Scientist: What surface does this minibinder cover on its target, dodecin?

Colleague: It lies across the edges of some strands, the start of a helix and nearby loops, where exposed tryptophans sit among polar groups.

Scientist: The target's sequence is MGTIKVIEVMSESTESWEDAAQNGVSDVCKSVNGVNSVWVKDQSAVVENGKITKYRVKLKISFAVER

The 94-residue starting binder is SSPLETLKILLKSFFFILSGIEEALTEEEKAEIKEYKGKAEKEPKETAELLISFFERMAKRAEREGVSDDEPGGPSQAKNLKANAELLLAMANS

Predicted starting complex, target first:
Amino acid sequence: MGTIKVIEVMSESTESWEDAAQNGVSDVCKSVNGVNSVWVKDQSAVVENGKITKYRVKLKISFAVER
Amino acid sequence: SSPLETLKILLKSFFFILSGIEEALTEEEKAEIKEYKGKAEKEPKETAELLISFFERMAKRAEREGVSDDEPGGPSQAKNLKANAELLLAMANS
């Protein structure tokens, strides 16, 4: 019987929400093995002078808690 | 790049996000997404309008079905997607 842990992380990108999500997954994969899914719970943007300058996401990332 | 090219690039993010929650979508909703994805390059503003309507209907269905906001496809996620699609369309129209 396998156990799955879900964590919530915030990540960002100057390019897009998709890139922001990839950044978050990549960073988590550096520290955690067995990542098997991600979904984007929220997205937002930083706006400066009428332009989006940063894309932010809140991710739910799941991974197996097994040896 | 032009405002329309920027809109096309950013629309890809919505299809990416939706692909991560397909298990929470009905078969009809999945079919709509495939249709909209096919239109995004040629008709980016129309596609954004279709996504806004889609996210509104998704939010109402999620509320009716009692989907938790701790699960994919919850009403808050759908409302957030709608608001961001509205933002992108408004910026493309300015």
């Amino acid at each position: 019987m396998g156990t799955i842990k879900v964590i919530e992380v915030m990540s960002e990108s100057t390019e897009s929400w998709e890139d922001a999500a990839q950044n978050g997954v990549s960073d988590v994969c550096k520290s955690v093995n067995g990542v098997n899914s991600v979904w984007v719970k929220d997205q937002s943007a930083v706006v400066e002078n009428g332009k989006i300058t940063k894309y932010r996401v809140k991710l739910k990332i799941s991974f197996a808690v097994e040896r | 790049s032009s405002p329309l090219e920027t809109l096309k690039i950013l629309l890809k993010s919505f299809f990416f996000i939706l692909s991560g929650i397909e298990e929470a979508l009905t078969e009809e909703e999945k079919a709509e997404i495939k249709e909209y994805k096919g239109k995004a390059e040629k008709e980016p503003k129309e596609t954004a309008e279709l996504l806004i309507s889609f996210f509104e209907r998704m939010a109402k269905r999620a509320e009716r079905e009692g989907v938790s906001d701790d699960e994919p496809g919850g009403p808050s996620q759908a409302k957030n997607l709608k608001a961001n699609a509205e933002l992108l369309l408004a910026m493309a129209n300015s």

Colleague: All the structures and binding outcomes here are computed, and none is measured. The binder uses helix 1, helix 4 and a loop to reach the target. Mutations are always in the binder, and each step is compared with the running best, initially the starting design.

Scientist: With E71->G and N84->L, is the binder predicted to attach better?

Colleague: No, less well. Loop residue E71 only grazes the target's W39, while N84, in helix 4, rests against the target's W17 and Q43 and hydrogen-bonds to the Q43 backbone. Leucine cannot make that bond, which may matter, but the variant has no reliable placement to inspect.

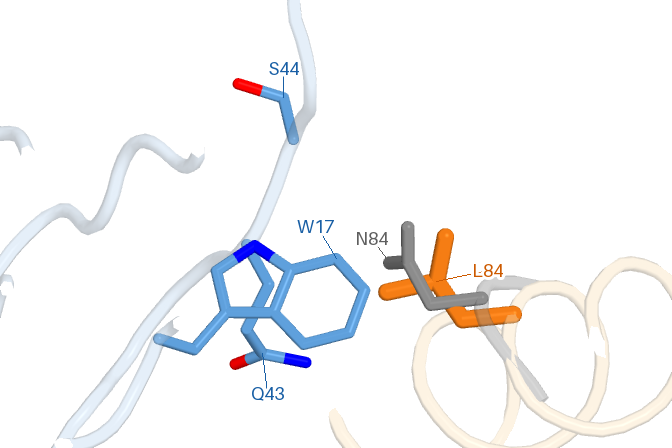
N84->L beside the target's W17, Q43 and S44, with the old side chain gray, the new one orange and target residues blue. Dashes in these pictures mark polar contacts in a single prediction; some don't hold up in repeat predictions, and the text doesn't count them.

Scientist: Does E71->N with N84->D leave predicted binding unchanged?

Colleague: No, it drops sharply, and the pose is uncertain. Aspartate keeps asparagine's shape but adds charge and lacks its hydrogen-bond donor. That could spoil the link to the target's Q43, though position 71 changes too.

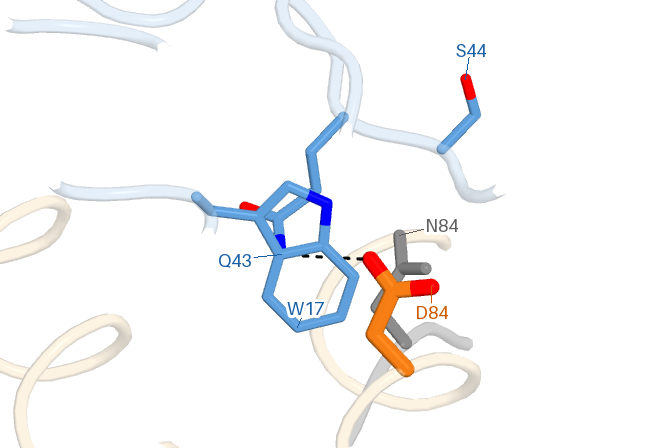
N84->D with the target's W17, Q43 and S44.

Scientist: Does F16->M gain or lose predicted affinity?

Colleague: It loses affinity. Both side chains reach from helix 1 to the target's E18 and A21, so the contacts don't explain it. Perhaps a rigid ring covers that patch better than a flexible chain.

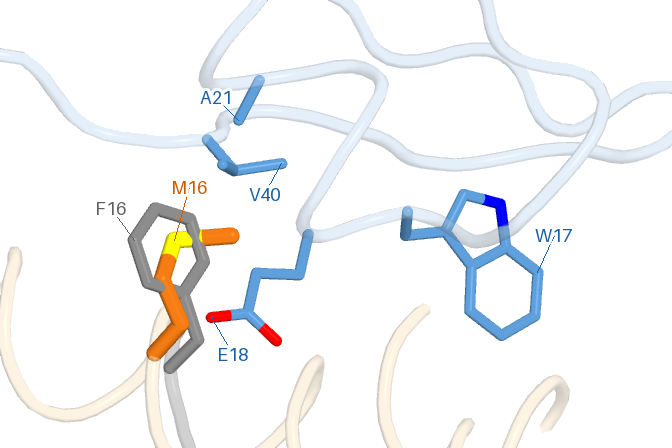
F16->M with the target's W17, E18, A21 and V40.

Scientist: Should K12->R with L81->N attach better?

Colleague: No, less well in the prediction. In helix 1, K12 brushes the target's E18, while arginine finds no lasting partner. In helix 4, position 81 skims the target's Q43 either way. Such marginal contacts leave the cause unclear.

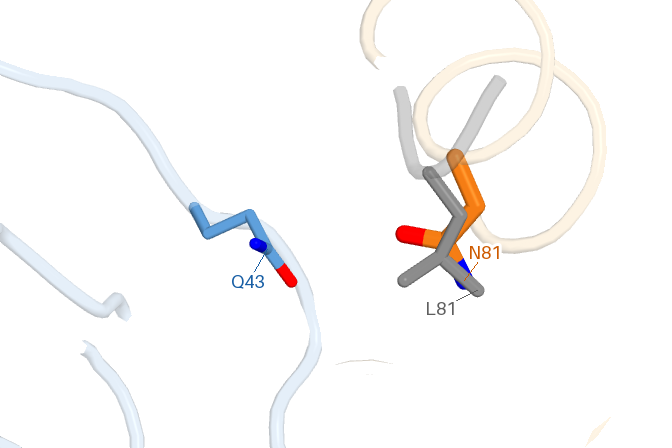
L81->N with the target's Q43.

Scientist: Does I17->M leave modelled binding as it is?

Colleague: No, it falls a long way. I17, in helix 1, sits against the target's V40, and with methionine no dependable pose emerges. I infer that the site suits isoleucine's compact, branched hydrophobic shape.

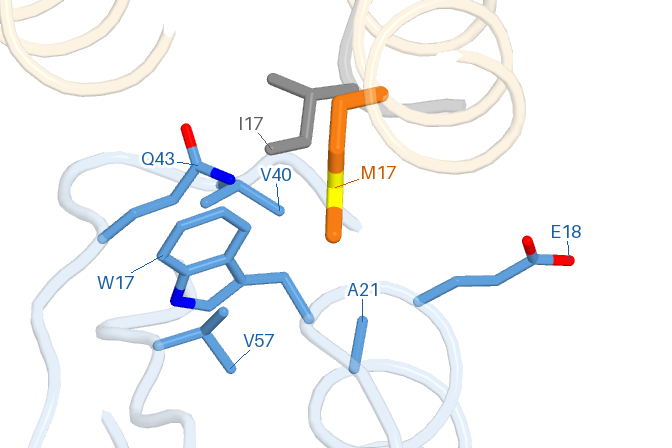
I17->M with the target's W17, E18, A21, V40, Q43 and V57.

Scientist: Is G20->L with M91->F expected to lose or gain affinity?

Colleague: It gains affinity and becomes the running best. In helix 1, glycine scarcely reaches the target's V38 and W39, whereas leucine nestles against both. In helix 4, M91 meets the target's K51 and I52, and phenylalanine keeps only I52. The binder's L10 also gains contact with the target's W17, while I21 leaves the target's W39 and D70 loses its salt bridge to the target's K41. More hydrophobic burial plausibly outweighs those losses, but neither mutation can take the credit alone.

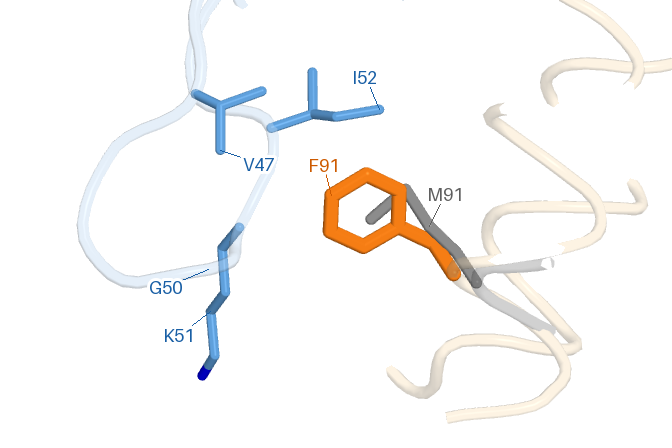
M91->F with the target's V47, G50, K51 and I52.

Scientist: On that new design, do I17->T and D69->L improve predicted attachment?

Colleague: No, it is much weaker, with no trustworthy pose. Threonine is branched too, but offers the target's V40 a smaller, more polar surface. Loop residue D69 only brushes the target's W39 and K41, so I suspect position 17, without proof.

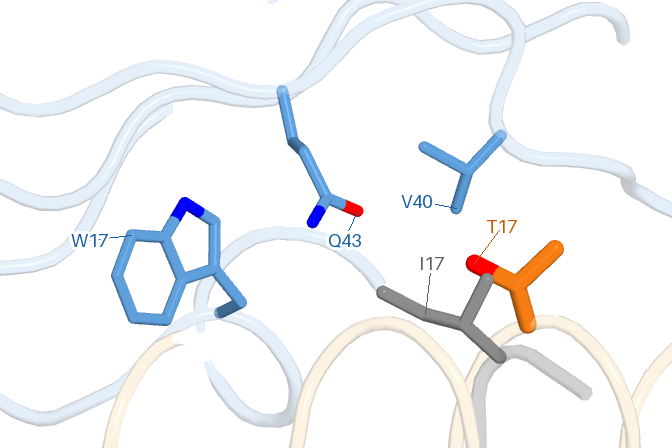
I17->T with the target's W17, V40 and Q43.

Scientist: Is computed binding unchanged by I17->M with F91->A?

Colleague: No, it goes down steeply. Methionine reaches the target's V40 and also Q43, but alanine falls short of the target's I52. The binder's L10 loses its contact with the target's W17, and S13 its bond to that residue's backbone. I17->M already fared badly alone, so alanine's share is unknown.

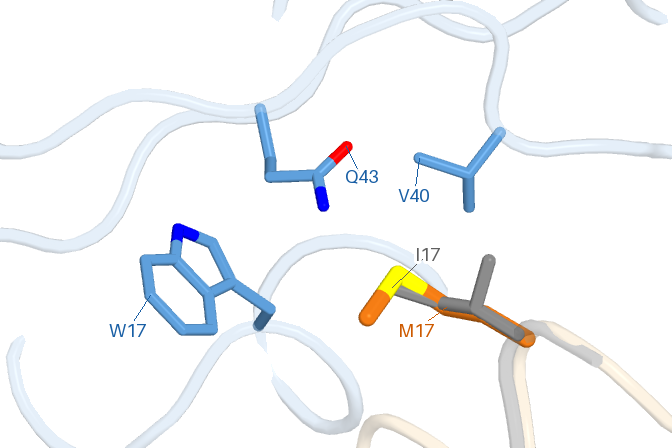
I17->M with the target's W17, V40 and Q43.

Scientist: Which way does predicted affinity move with P72->A and L88->E?

Colleague: Far down. Alanine keeps the loop against the target's W39. In helix 4, glutamate meets the target's W17, which L88 doesn't steadily reach in the running best. The binder's I21 regains the target's W39, but S13 loses its bond to the W17 backbone. A looser loop, or a charge against a tryptophan, may cost more than the new contacts repay.

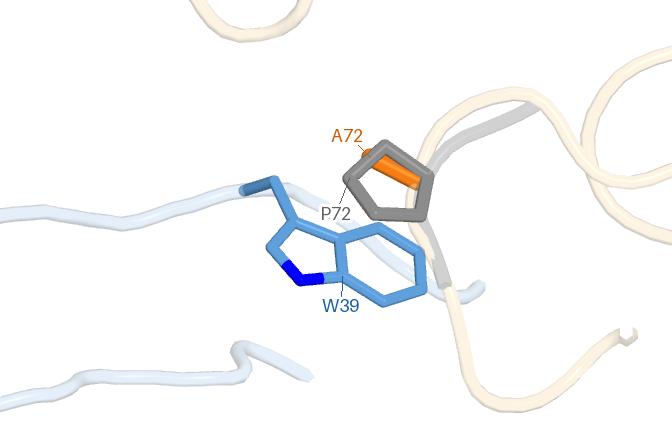
P72->A with the target's W39.

Scientist: Would Q77->F with N84->L attach better?

Colleague: No, far less well by prediction, and its position is unresolved. Q77, in helix 4, lies against the target's W39 and hydrogen-bonds to the V40 backbone. Neither new side chain can form such a bond, so target backbone groups may be left unpaired.

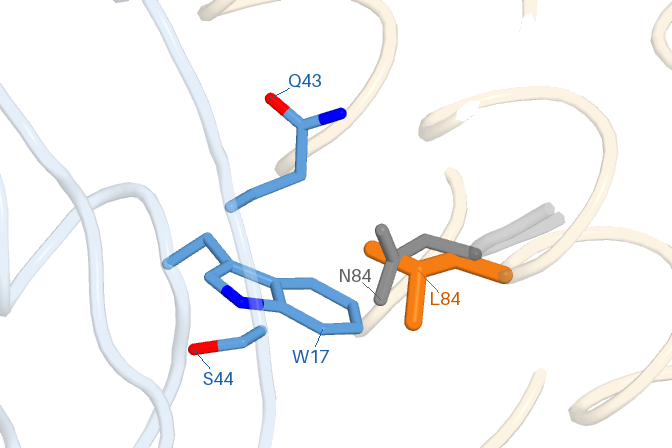
N84->L with the target's W17, Q43 and S44.

Scientist: Do D70->N and N80->F leave expected binding unchanged?

Colleague: No, it declines heavily, with no credible pose. Loop residue D70 now only skims the target's W39 and K41. N80, in helix 4, touches the target's D42 and bonds to the Q43 backbone. A bulky nonpolar ring seems ill suited there, though the lost charge at 70 may contribute.

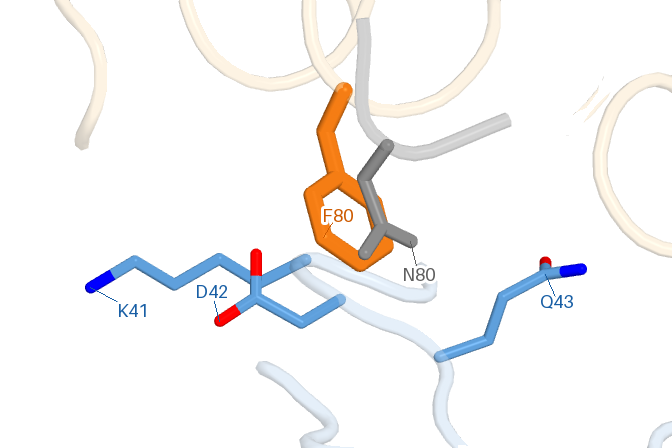
N80->F with the target's K41, D42 and Q43.

Scientist: Does D69->E with Q77->F gain or lose modelled affinity?

Colleague: It loses affinity. Position 69 remains marginal. Phenylalanine lies against the target's W39 and V40, but the backbone bond is gone, and the binder's N80 slips off the target's D42. Packing apparently doesn't replace that bond.

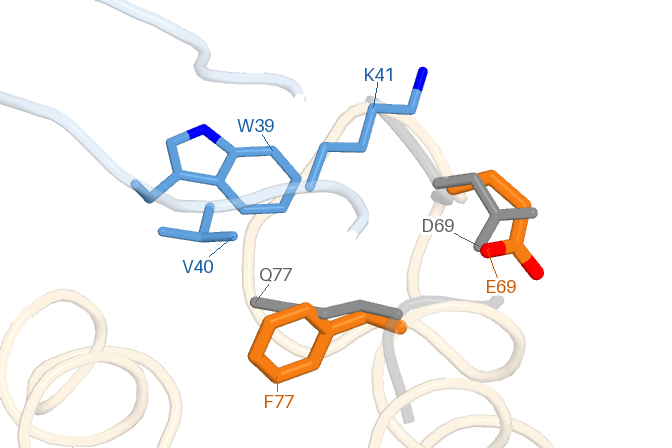
Q77->F and D69->E with the target's W39, V40 and K41.

Scientist: Is P72->Y predicted to attach better?

Colleague: No, much less well. Proline rests on the target's W39, while the tyrosine variant cannot be placed with confidence. Proline's small ring probably both fits the tryptophan and stiffens the loop.

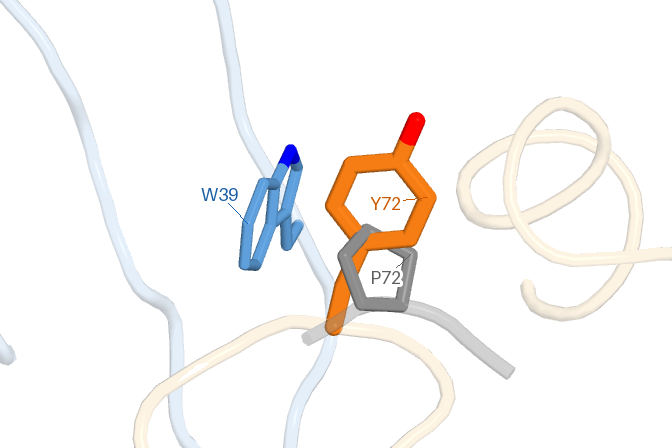
P72->Y with the target's W39.

Scientist: Does L10->Q leave predicted binding unchanged?

Colleague: No, it rises greatly, and this becomes the running best. Glutamine keeps leucine's contacts from helix 1 to the target's S16, W17 and Y55, and adds hydrogen bonds to the E15 and W17 backbone. Its amide likely satisfies groups that leucine could only cover. The binder's D70 recovers its salt bridge with the target's K41. Its S13 gains contact with the target's E18 but drops the W17 backbone bond, and F14 leaves that tryptophan.

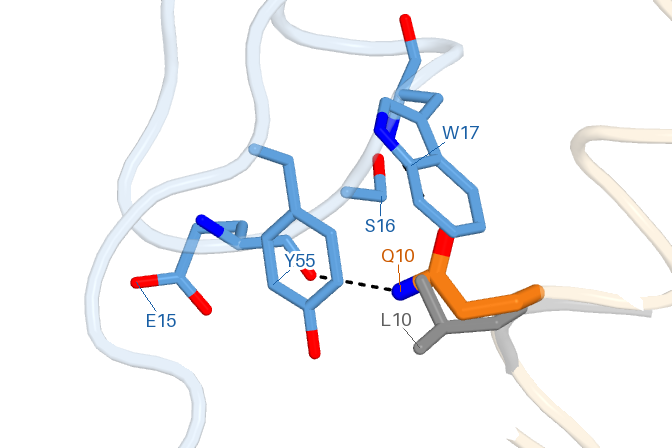
L10->Q with the target's E15, S16, W17 and Y55.

Scientist: Building on that, do F16->H and I17->E gain or lose computed affinity?

Colleague: They lose a great deal, and the pose is doubtful. F16 covers the target's E18 and A21, and I17 its V40 and Q43. Both replacements are more polar, and burying glutamate beside valine is probably costly.

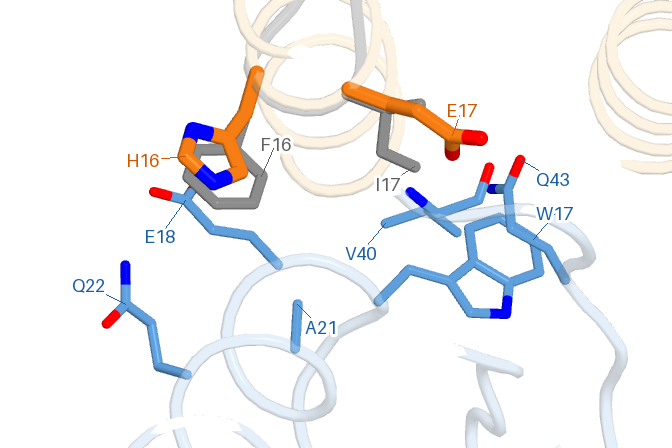
F16->H and I17->E, laid onto the earlier design's pose, with the target's W17, E18, A21, Q22, V40 and Q43.

Scientist: Should E71->D attach better?

Colleague: No, about as before in the prediction, so the running best stays. Either acid just grazes the target's W39, suggesting that length matters little here.

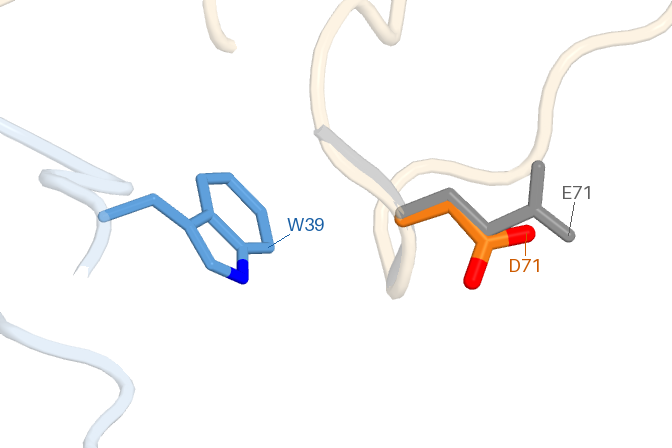
E71->D with the target's W39.

Scientist: Does modelled binding hold steady with L20->H and L88->M?

Colleague: No, it drops sharply. Histidine hardly reaches the target's V38 and W39, where leucine sits snugly. Position 88 meets the target's W17 both before and after. The binder's I17 also loses the target's Q43, and N80 its D42. Poorer packing at 20 is the likelier cause, though it isn't isolated.

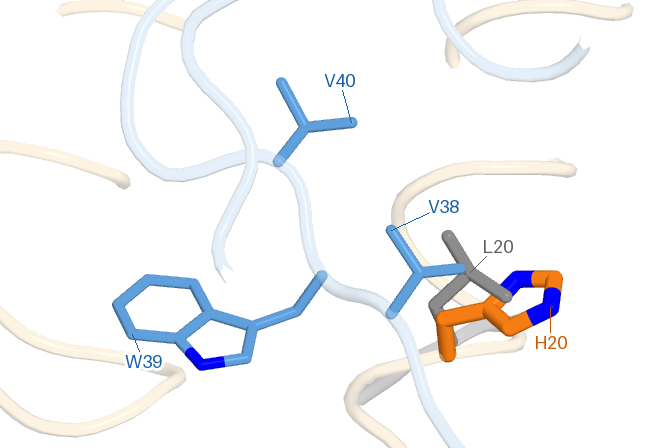
L20->H with the target's V38, W39 and V40.

Scientist: Do S13->M and Q77->Y lose or gain predicted affinity?

Colleague: They lose heavily, leaving no convincing pose. S13, in helix 1, tucks against the target's W17 and E18 and bonds to the E18 backbone. Methionine may crowd that spot, while tyrosine removes the amide that bonds to the target's V40.

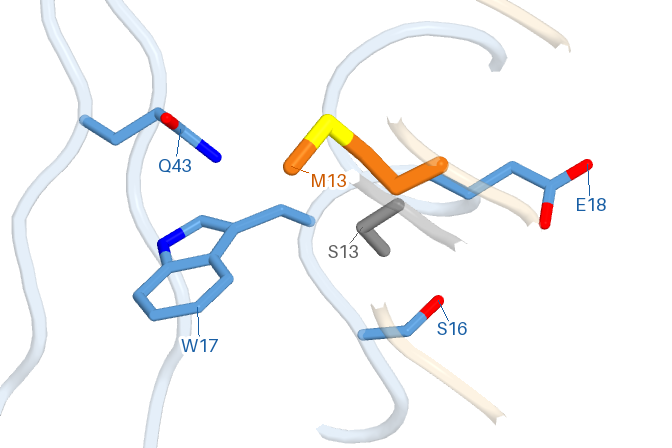
S13->M with the target's S16, W17, E18 and Q43.

Scientist: Which design is best overall?

Colleague: The one carrying G20->L, M91->F and L10->Q. It is predicted to bind far better than the start, with a confidently modelled interface.

Its sequence is SSPLETLKIQLKSFFFILSLIEEALTEEEKAEIKEYKGKAEKEPKETAELLISFFERMAKRAEREGVSDDEPGGPSQAKNLKANAELLLAFANS

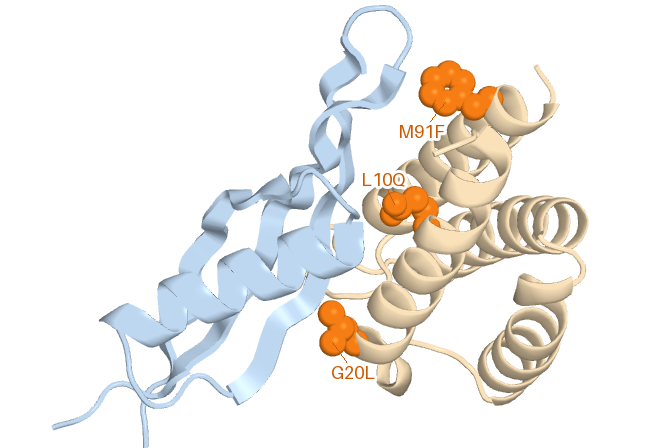
The final complex, with the target pale blue, the binder pale orange and the side chains that differ from the start as orange spheres.

Scientist: What does this target want from a binder?

Colleague: The predictions favor polar side chains that pair with its exposed backbone: Q10 with the target's E15 and W17, S13 with its E18, Q77 with its V40, and N80 and N84 with its Q43. Alongside these, they favor well-fitted hydrophobic groups: F16 over the target's A21, I17 on its V40, L20 on its V38 and W39, P72 on its W39, L88 on its W17 and F91 on its I52. The binder's D70 adds a salt bridge to the target's K41.

They disfavor swapping the backbone-bonding residues for bulky hydrophobic ones, adding polarity to the hydrophobic contacts, and putting methionine at 16 or 17 or tyrosine at 72. The evidence is clearest at 10, 16, 17 and 72, where single mutations shift the predicted outcome; the other preferences rest on paired changes and modelled contacts.